The binder covers a two-part surface on a ferroxidase from Spiruromorpha: an N-terminal helical segment, where arginines lead into a run of hydrophobic side chains, and the face of a β-sheet with its adjoining loops. All structures here are predicted, and each verdict on binding is computed from the modelled interface rather than measured.

Target sequence: MLRRRLFTALVNMRPFLKERHLSSELSEDEYEKLANETLNKLADYLDSFPDRFSCDRDYDVNSSMGVVTAKIGRKAGTYVINKQTPNRQIWLSSPLSGPKRFDLVDQKWICTRDNISLDILLNNEFRKIFETEKIDFSICL

Starting binder: GDEDIKRYVAAVIELAKENGYDTSNLDPVVLRQAARDGLEDDEALVMFFMLLAQLMGTSVENVPESVIERIDDLLEEVEEAQ

Computed backbone of the complex, before any changes:
Amino acid sequence: MLRRRLFTALVNMRPFLKERHLSSELSEDEYEKLANETLNKLADYLDSFPDRFSCDRDYDVNSSMGVVTAKIGRKAGTYVINKQTPNRQIWLSSPLSGPKRFDLVDQKWICTRDNISLDILLNNEFRKIFETEKIDFSICL
Amino acid sequence: GDEDIKRYVAAVIELAKENGYDTSNLDPVVLRQAARDGLEDDEALVMFFMLLAQLMGTSVENVPESVIERIDDLLEEVEEAQ
């Protein structure tokens, strides 16, 4: 039985979080500008979907506190995308592929584990959900 | 299952209220997705907690250890119910 899982996980991850921030040439101000621009464009793009596609009546996009949430529907679930300034990262909770973290590499948000860009990941998943090839998240980079 | 996650998230939100945090940006539906991921993966668990702090307008380092311990108590309860 794992007791104090959250406390232990926070301790174990502390060195990894600080390492990313120390190795970056990207200033906090530069990161914040780029991350905010990305999240704002992403939220705007997702907000356009009801005018372009058949959406669940519960479809809803919210942007607040550096967090974009997209409630796609009962079956597809909810996407959560948020900035994480200490790490210079964007984090994703995908109902289809689970948790992901993205570094800014050469002006693209790149997944730390599989090097897939955020726009490609979202294209693949949203194109399946909406059954269309007309979704292109590259406009949010 | 799913009812257990709903109760866990509701309890975490209530704990935040009891400790004086602003919970007006805490949407249970949003938090359930991140919380569910955190049952299976420690990285996802940290992501859930950092999202919670962010939506409360604070940061992880400003959350007292006593609150973290209470969240861990709630987490243990939902894990035992699974």

Each step mutates the running best, initially the starting binder, and only a predicted gain is carried forward.

## Step 1: Positions 34, 54 and 65

A34→S/Q54→W/E65→M is predicted to bind worse. In binder helix 3, Q54 hydrogen-bonds to the target's N82 and Q84 and the backbone of M65, G66 and K83. Tryptophan, lacking glutamine's donor and acceptor pair, keeps only the M65 bond. The other two positions retain their contacts, making this network the likeliest cause.

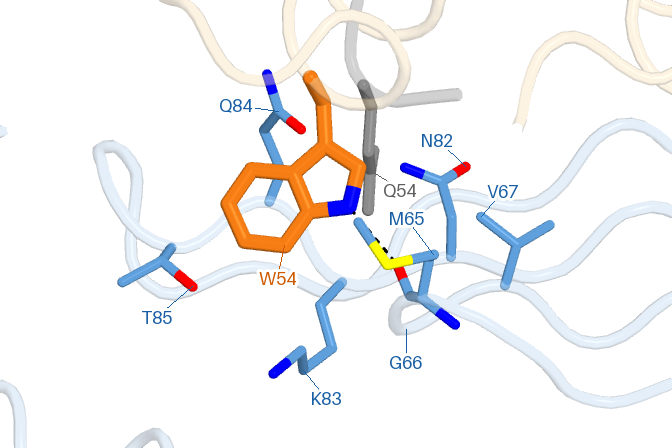
Q54→W near target M65, N82 and Q84, with the old side chain gray, the new one orange and target residues blue. Each close-up shows one of several predicted models, with close polar atoms joined by dashes; the text follows the consensus of the predictions, so the two can differ.

## Step 2: Positions 29 and 34

V29→R/A34→G, in helix 2, leaves predicted binding about the same. Valine rests against target K71, whereas arginine only brushes it and its neighbours. Position 34 grazes target S93 with either residue.

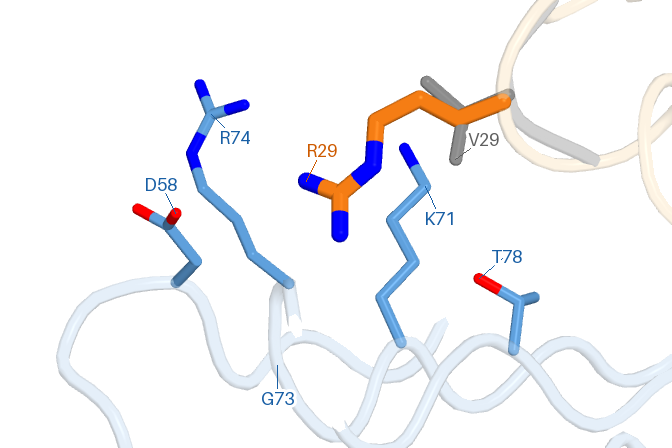
V29→R beside target K71, R74 and T78.

## Step 3: Position 37

D37→N performs on a par with the running best in silico. Both side chains hydrogen-bond from helix 2 to target S93, suggesting that this contact needs no negative charge.

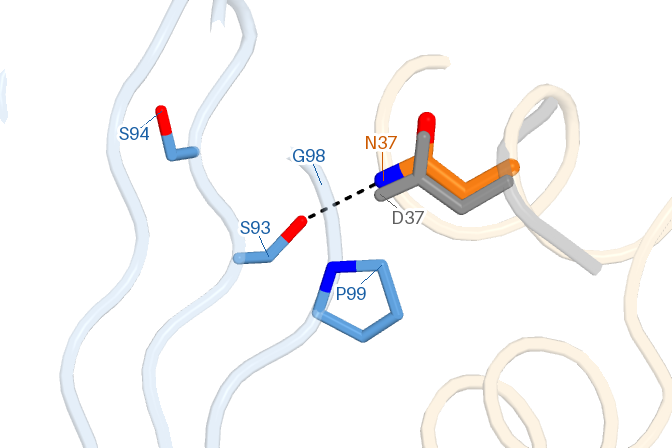
D37→N near target S93, G98 and P99.

## Step 4: Positions 46, 68 and 72

V46→F/I68→F/D72→L is predicted to be roughly neutral. In helix 4, both new residues lean on target F7 alone, and the aspartate's hydrogen bonds to the target backbone disappear. In helix 3, F46 reaches target W91, which may offset those losses.

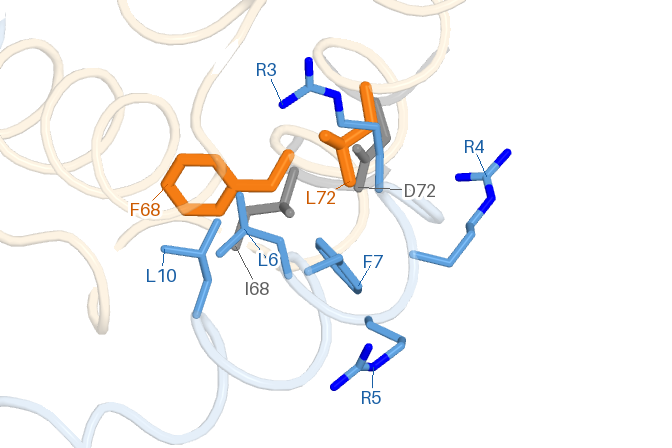
D72→L and I68→F beside target R5, L6 and F7.

## Step 5: Positions 47 and 72

M47→W/D72→I is predicted to impair binding. Tryptophan in helix 3 stays against target W91 but leaves P99 for V80, N82 and S93. Isoleucine cannot reproduce the aspartate's bonds to the backbone of target R5, L6 and F7. Either change could matter, although step 4 absorbs the loss of those bonds.

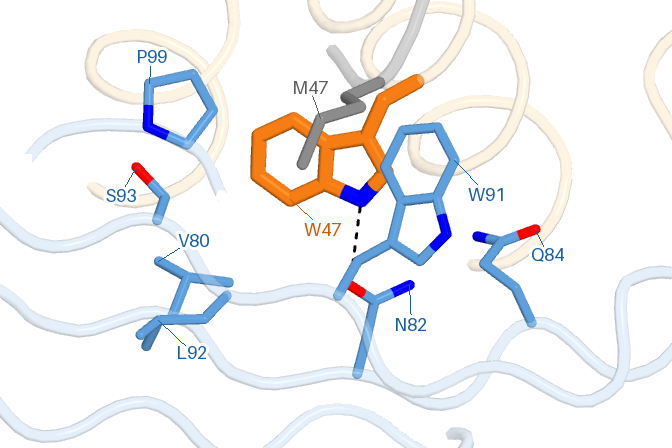
M47→W among target N82, W91 and P99.

## Step 6: Position 27

D27→R brings a large predicted loss. The aspartate, in a binder loop, forms a salt bridge with target K71, so arginine plausibly turns attraction into repulsion. The variant cannot be placed reliably on the target, leaving its contacts unknown.

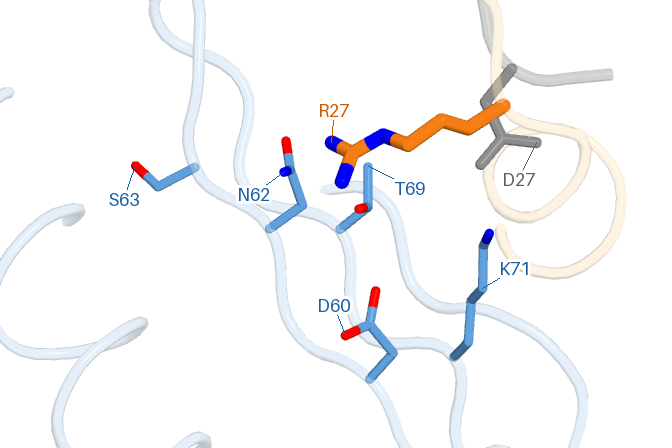
D27→R laid onto the earlier pose, near target T69 and K71.

## Step 7: Positions 45, 51 and 75

L45→K/L51→F/L75→V is predicted to bind far more weakly. Binder L45 lies against target R5 and L6, and binder L75 against R5; neither replacement holds a lasting contact. Phenylalanine at 51 keeps target V67 and trades V80 for N82. Polar links to target R5 also vanish, pointing to a loosened grip on the N-terminal helix.

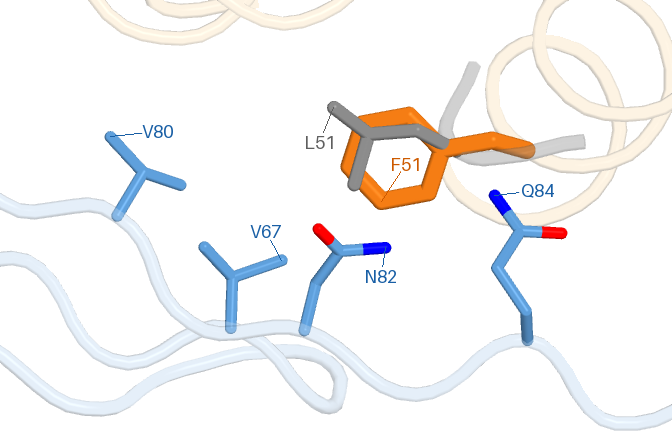
L51→F near target V67, V80 and N82.

## Step 8: Position 27

D27→Y underperforms badly in silico, again without a trustworthy bound arrangement. Tyrosine is uncharged, so repulsion cannot explain both results here. Losing the salt bridge to target K71 could.

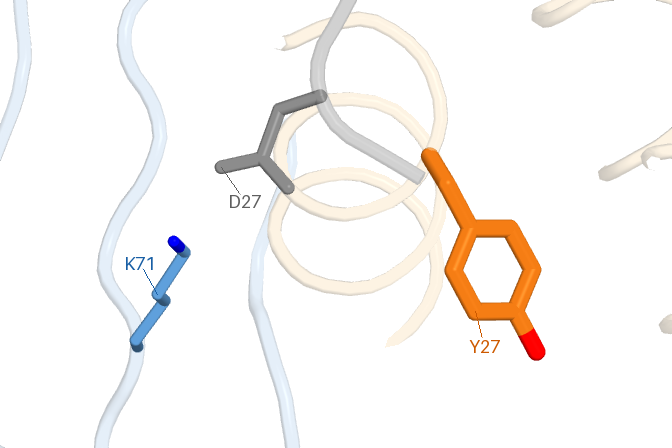
D27→Y laid onto the earlier pose, beside target K71.

## Step 9: Positions 33, 44 and 68

Q33→W/A44→F/I68→F is predicted to bind far worse. The original residues touch the target's P95, P99 and N-terminal helix, respectively; the new model is too uncertain to read. Since step 4 tolerates F68 in the binder, crowding at 33 or 44 is a reasonable suspicion.

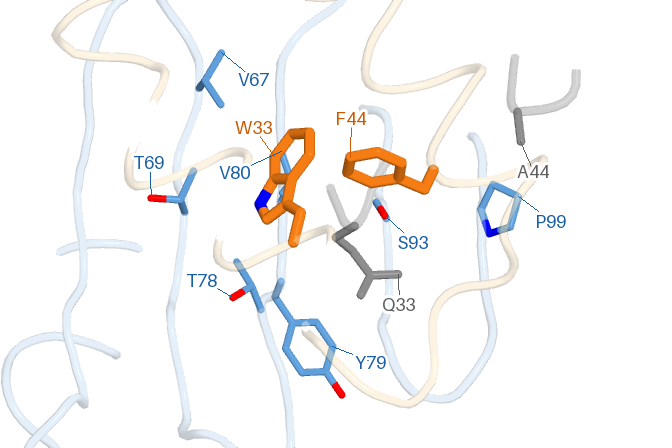
Q33→W and A44→F laid onto the earlier pose, near target T78, V80 and P99.

## Step 10: Positions 37, 55 and 66

D37→H/L55→F/S66→E gives a predicted loss. Histidine exchanges the hydrogen bond to target S93 for packing against P99. Position 55 still meets target V67, and position 66 has no stable contact before or after. With contacts both gained and lost elsewhere, no clear cause emerges.

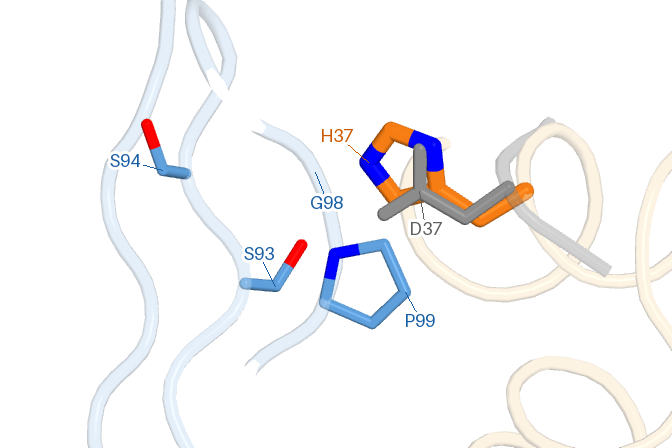
D37→H near target S93 and P99.

## Step 11: Position 38

G38→A is predicted to improve binding and becomes the running best. Its backbone hydrogen bond to target R5 persists, while binder Q33 picks up target V80 and S93. Alanine favors helical structure more than glycine does, so it may work by steadying helix 2.

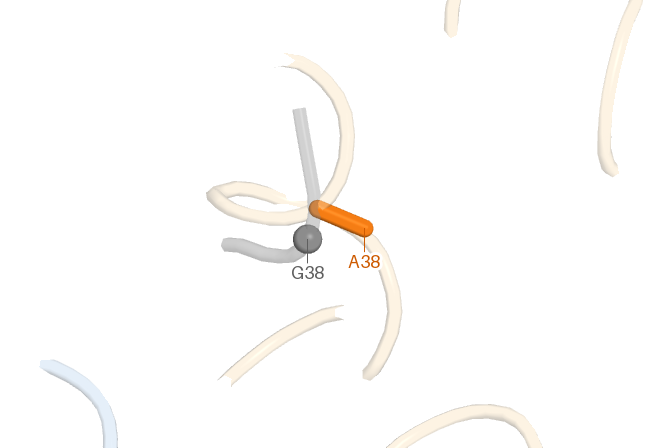
G38→A, with no target residue close enough to be drawn.

## Step 12: Position 34

A34→Q is predicted to bind more weakly. Where alanine hardly reaches the target, glutamine contacts V80 and hydrogen-bonds to S93. However, binder Q33 loses those same partners and binder V30 loses target V80, so the newcomer seems to displace its neighbours.

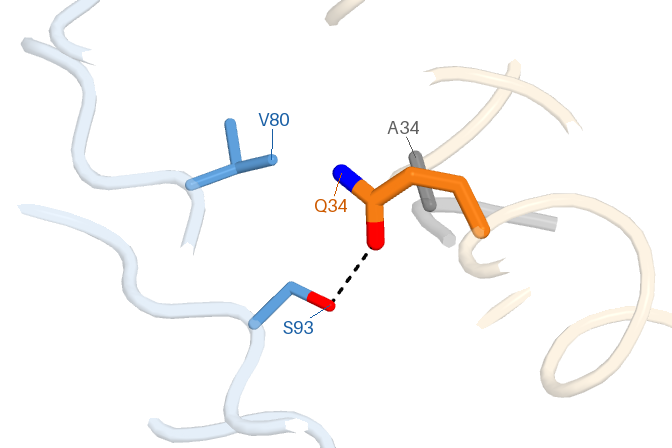
A34→Q beside target V80 and S93.

## Step 13: Position 68

I68→V makes little difference to predicted binding. The shorter side chain keeps target L6 and F7 but gives up L10, a contact that appears dispensable.

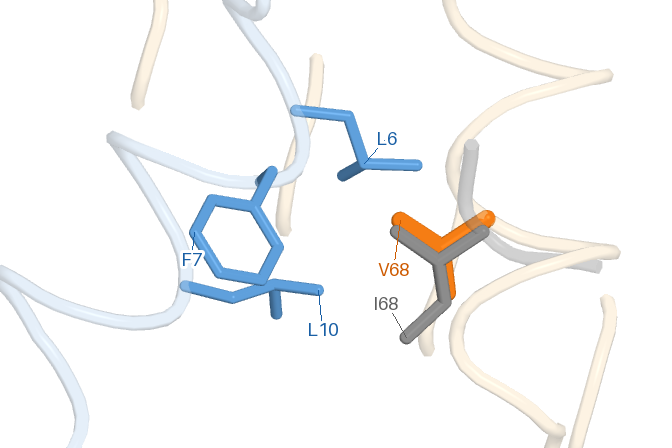
I68→V beside target L6, F7 and L10.

## Step 14: Position 47

M47→L underperforms in silico. In the running best, methionine spans target W91, P99 and R101; leucine misses R101. Both are hydrophobic, so reach and shape probably matter here.

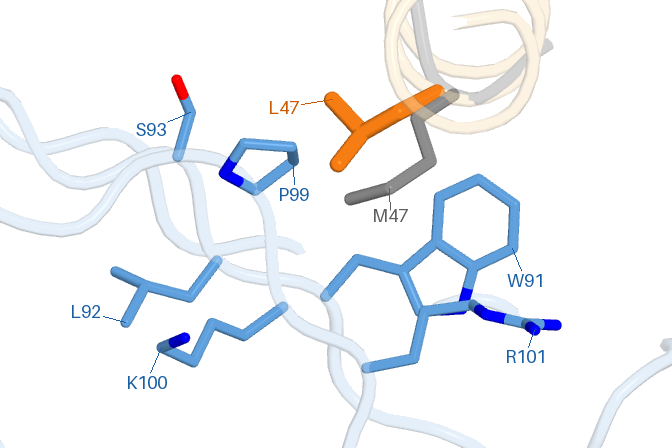
M47→L among target W91, P99 and R101.

## Step 15: Positions 34, 37 and 41

A34→Q/D37→M/D41→S is predicted to bind better, and all three mutations are kept. Methionine settles against target G98, which the aspartate only skims, and the loop serine gains a backbone hydrogen bond to target R5. Binder Q34 repeats its step 12 contacts, but the displaced Q33 now bonds to the backbone of target T78. Because A34→Q alone is a predicted loss, one or both companions presumably make the difference.

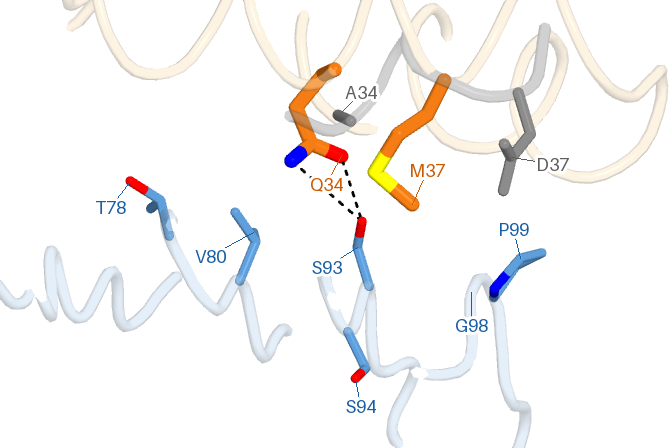
D37→M and A34→Q near target V80, S93 and G98.

## Step 16: Positions 33, 43 and 45

Q33→N/E43→V/L45→V is predicted to impair binding severely. Asparagine still engages target T78. Valine at 43, however, forfeits salt bridges to target R101 and R113, and valine at 45 falls short of target R5 and L6. These helix 3 losses are the likely causes, though their shares cannot be separated.

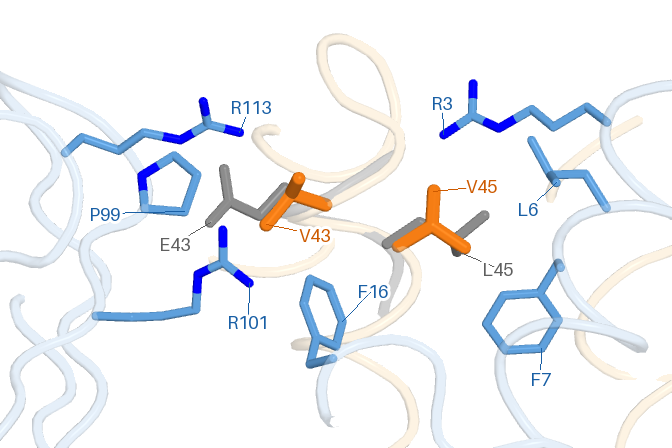
E43→V and L45→V with target L6, R101 and R113.

## Step 17: Positions 33 and 50

Q33→L/M50→T is predicted to bind worse. Leucine touches target T78 but has no side-chain group to hydrogen-bond with its backbone. Threonine, shorter and more polar than methionine, keeps target W91 but loses L17. Either could contribute.

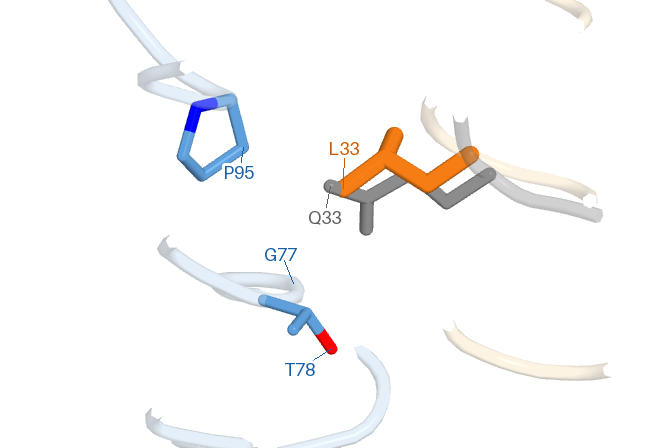
Q33→L near target G77, T78 and P95.

## Step 18: Positions 47 and 69

M47→F/E69→D is predicted to bind more tightly and is carried forward. Methionine here contacts target W91 and P99; the flat phenyl ring adds L92, K100 and R101. Either acid at 69, in helix 4, pairs with target R4. The broader packing is the likelier explanation, although neither mutation is tested alone.

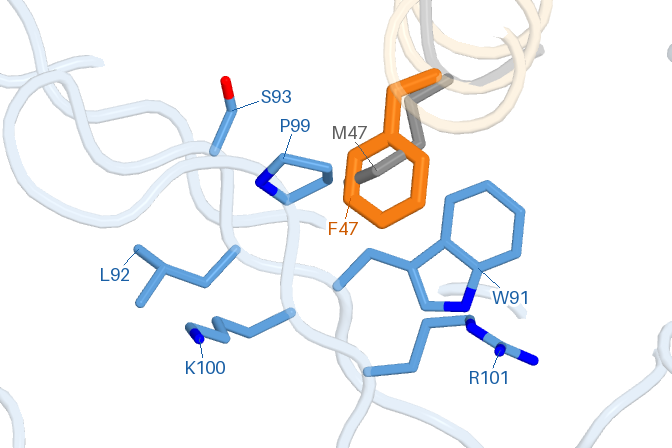
M47→F among target W91, L92, P99, K100 and R101.

## Step 19: Position 76

E76→D leaves predicted binding essentially unchanged and is not kept. Both acids sit in helix 4 at the fringe of the interface, with only glancing contact to the target's N-terminal loop.

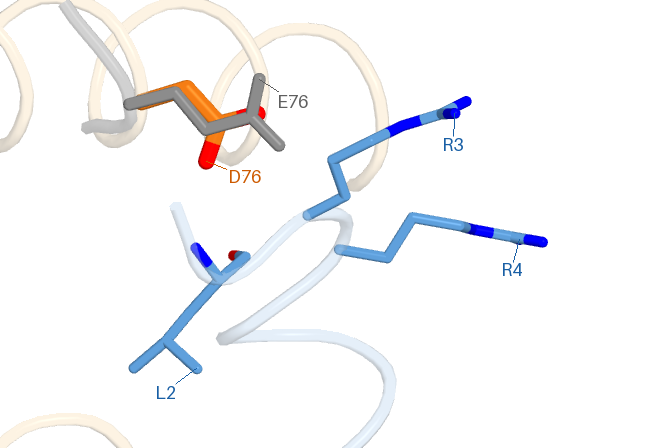
E76→D near target L2, R3 and R4.

## What this target wants

The overall best design comes from step 18. It carries A34→Q/D37→M/G38→A/D41→S/M47→F/E69→D and is predicted to bind far better than the starting binder, with a confidently modelled interface.

Final binder: GDEDIKRYVAAVIELAKENGYDTSNLDPVVLRQQARMALESDEALVFFFMLLAQLMGTSVENVPESVIDRIDDLLEEVEEAQ

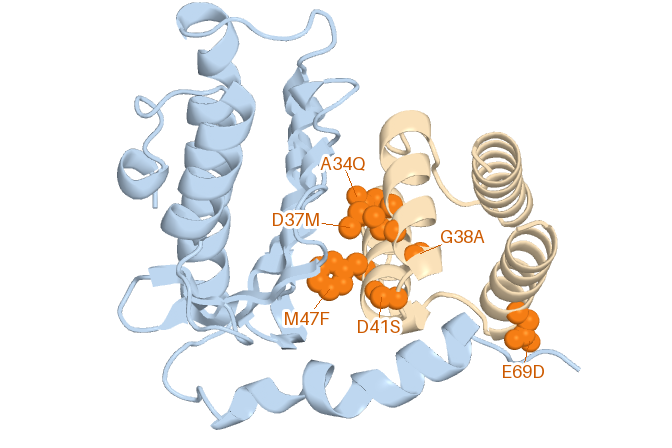
The final complex, with the target pale blue, the binder pale orange and side chains that differ from the start as orange spheres.

The predictions favor a hydrophobic centre on binder helix 3. L45, V46 and F49 cover the target's N-terminal helix, F47 and M50 meet target W91, and L51 and L55 lie against target V67. Shape appears to count, with phenylalanine the best-supported choice at 47.

Around this centre, they favor acids facing the target's basic residues, especially binder D27 opposite K71 and binder E43 opposite R101 and R113. Glutamines at 33 and 54 supply hydrogen bonds to the sheet and its loops. Alanine is preferred to glycine at 38, while glutamine at 34 is favored only alongside binder M37 and S41.

The models argue against removing the acid at 27 or putting leucine at 47. Less directly, because the evidence comes from combined mutations, they discourage neutralizing 43, shortening or charging 45, shortening 50, and placing tryptophan at 33, 47 or 54.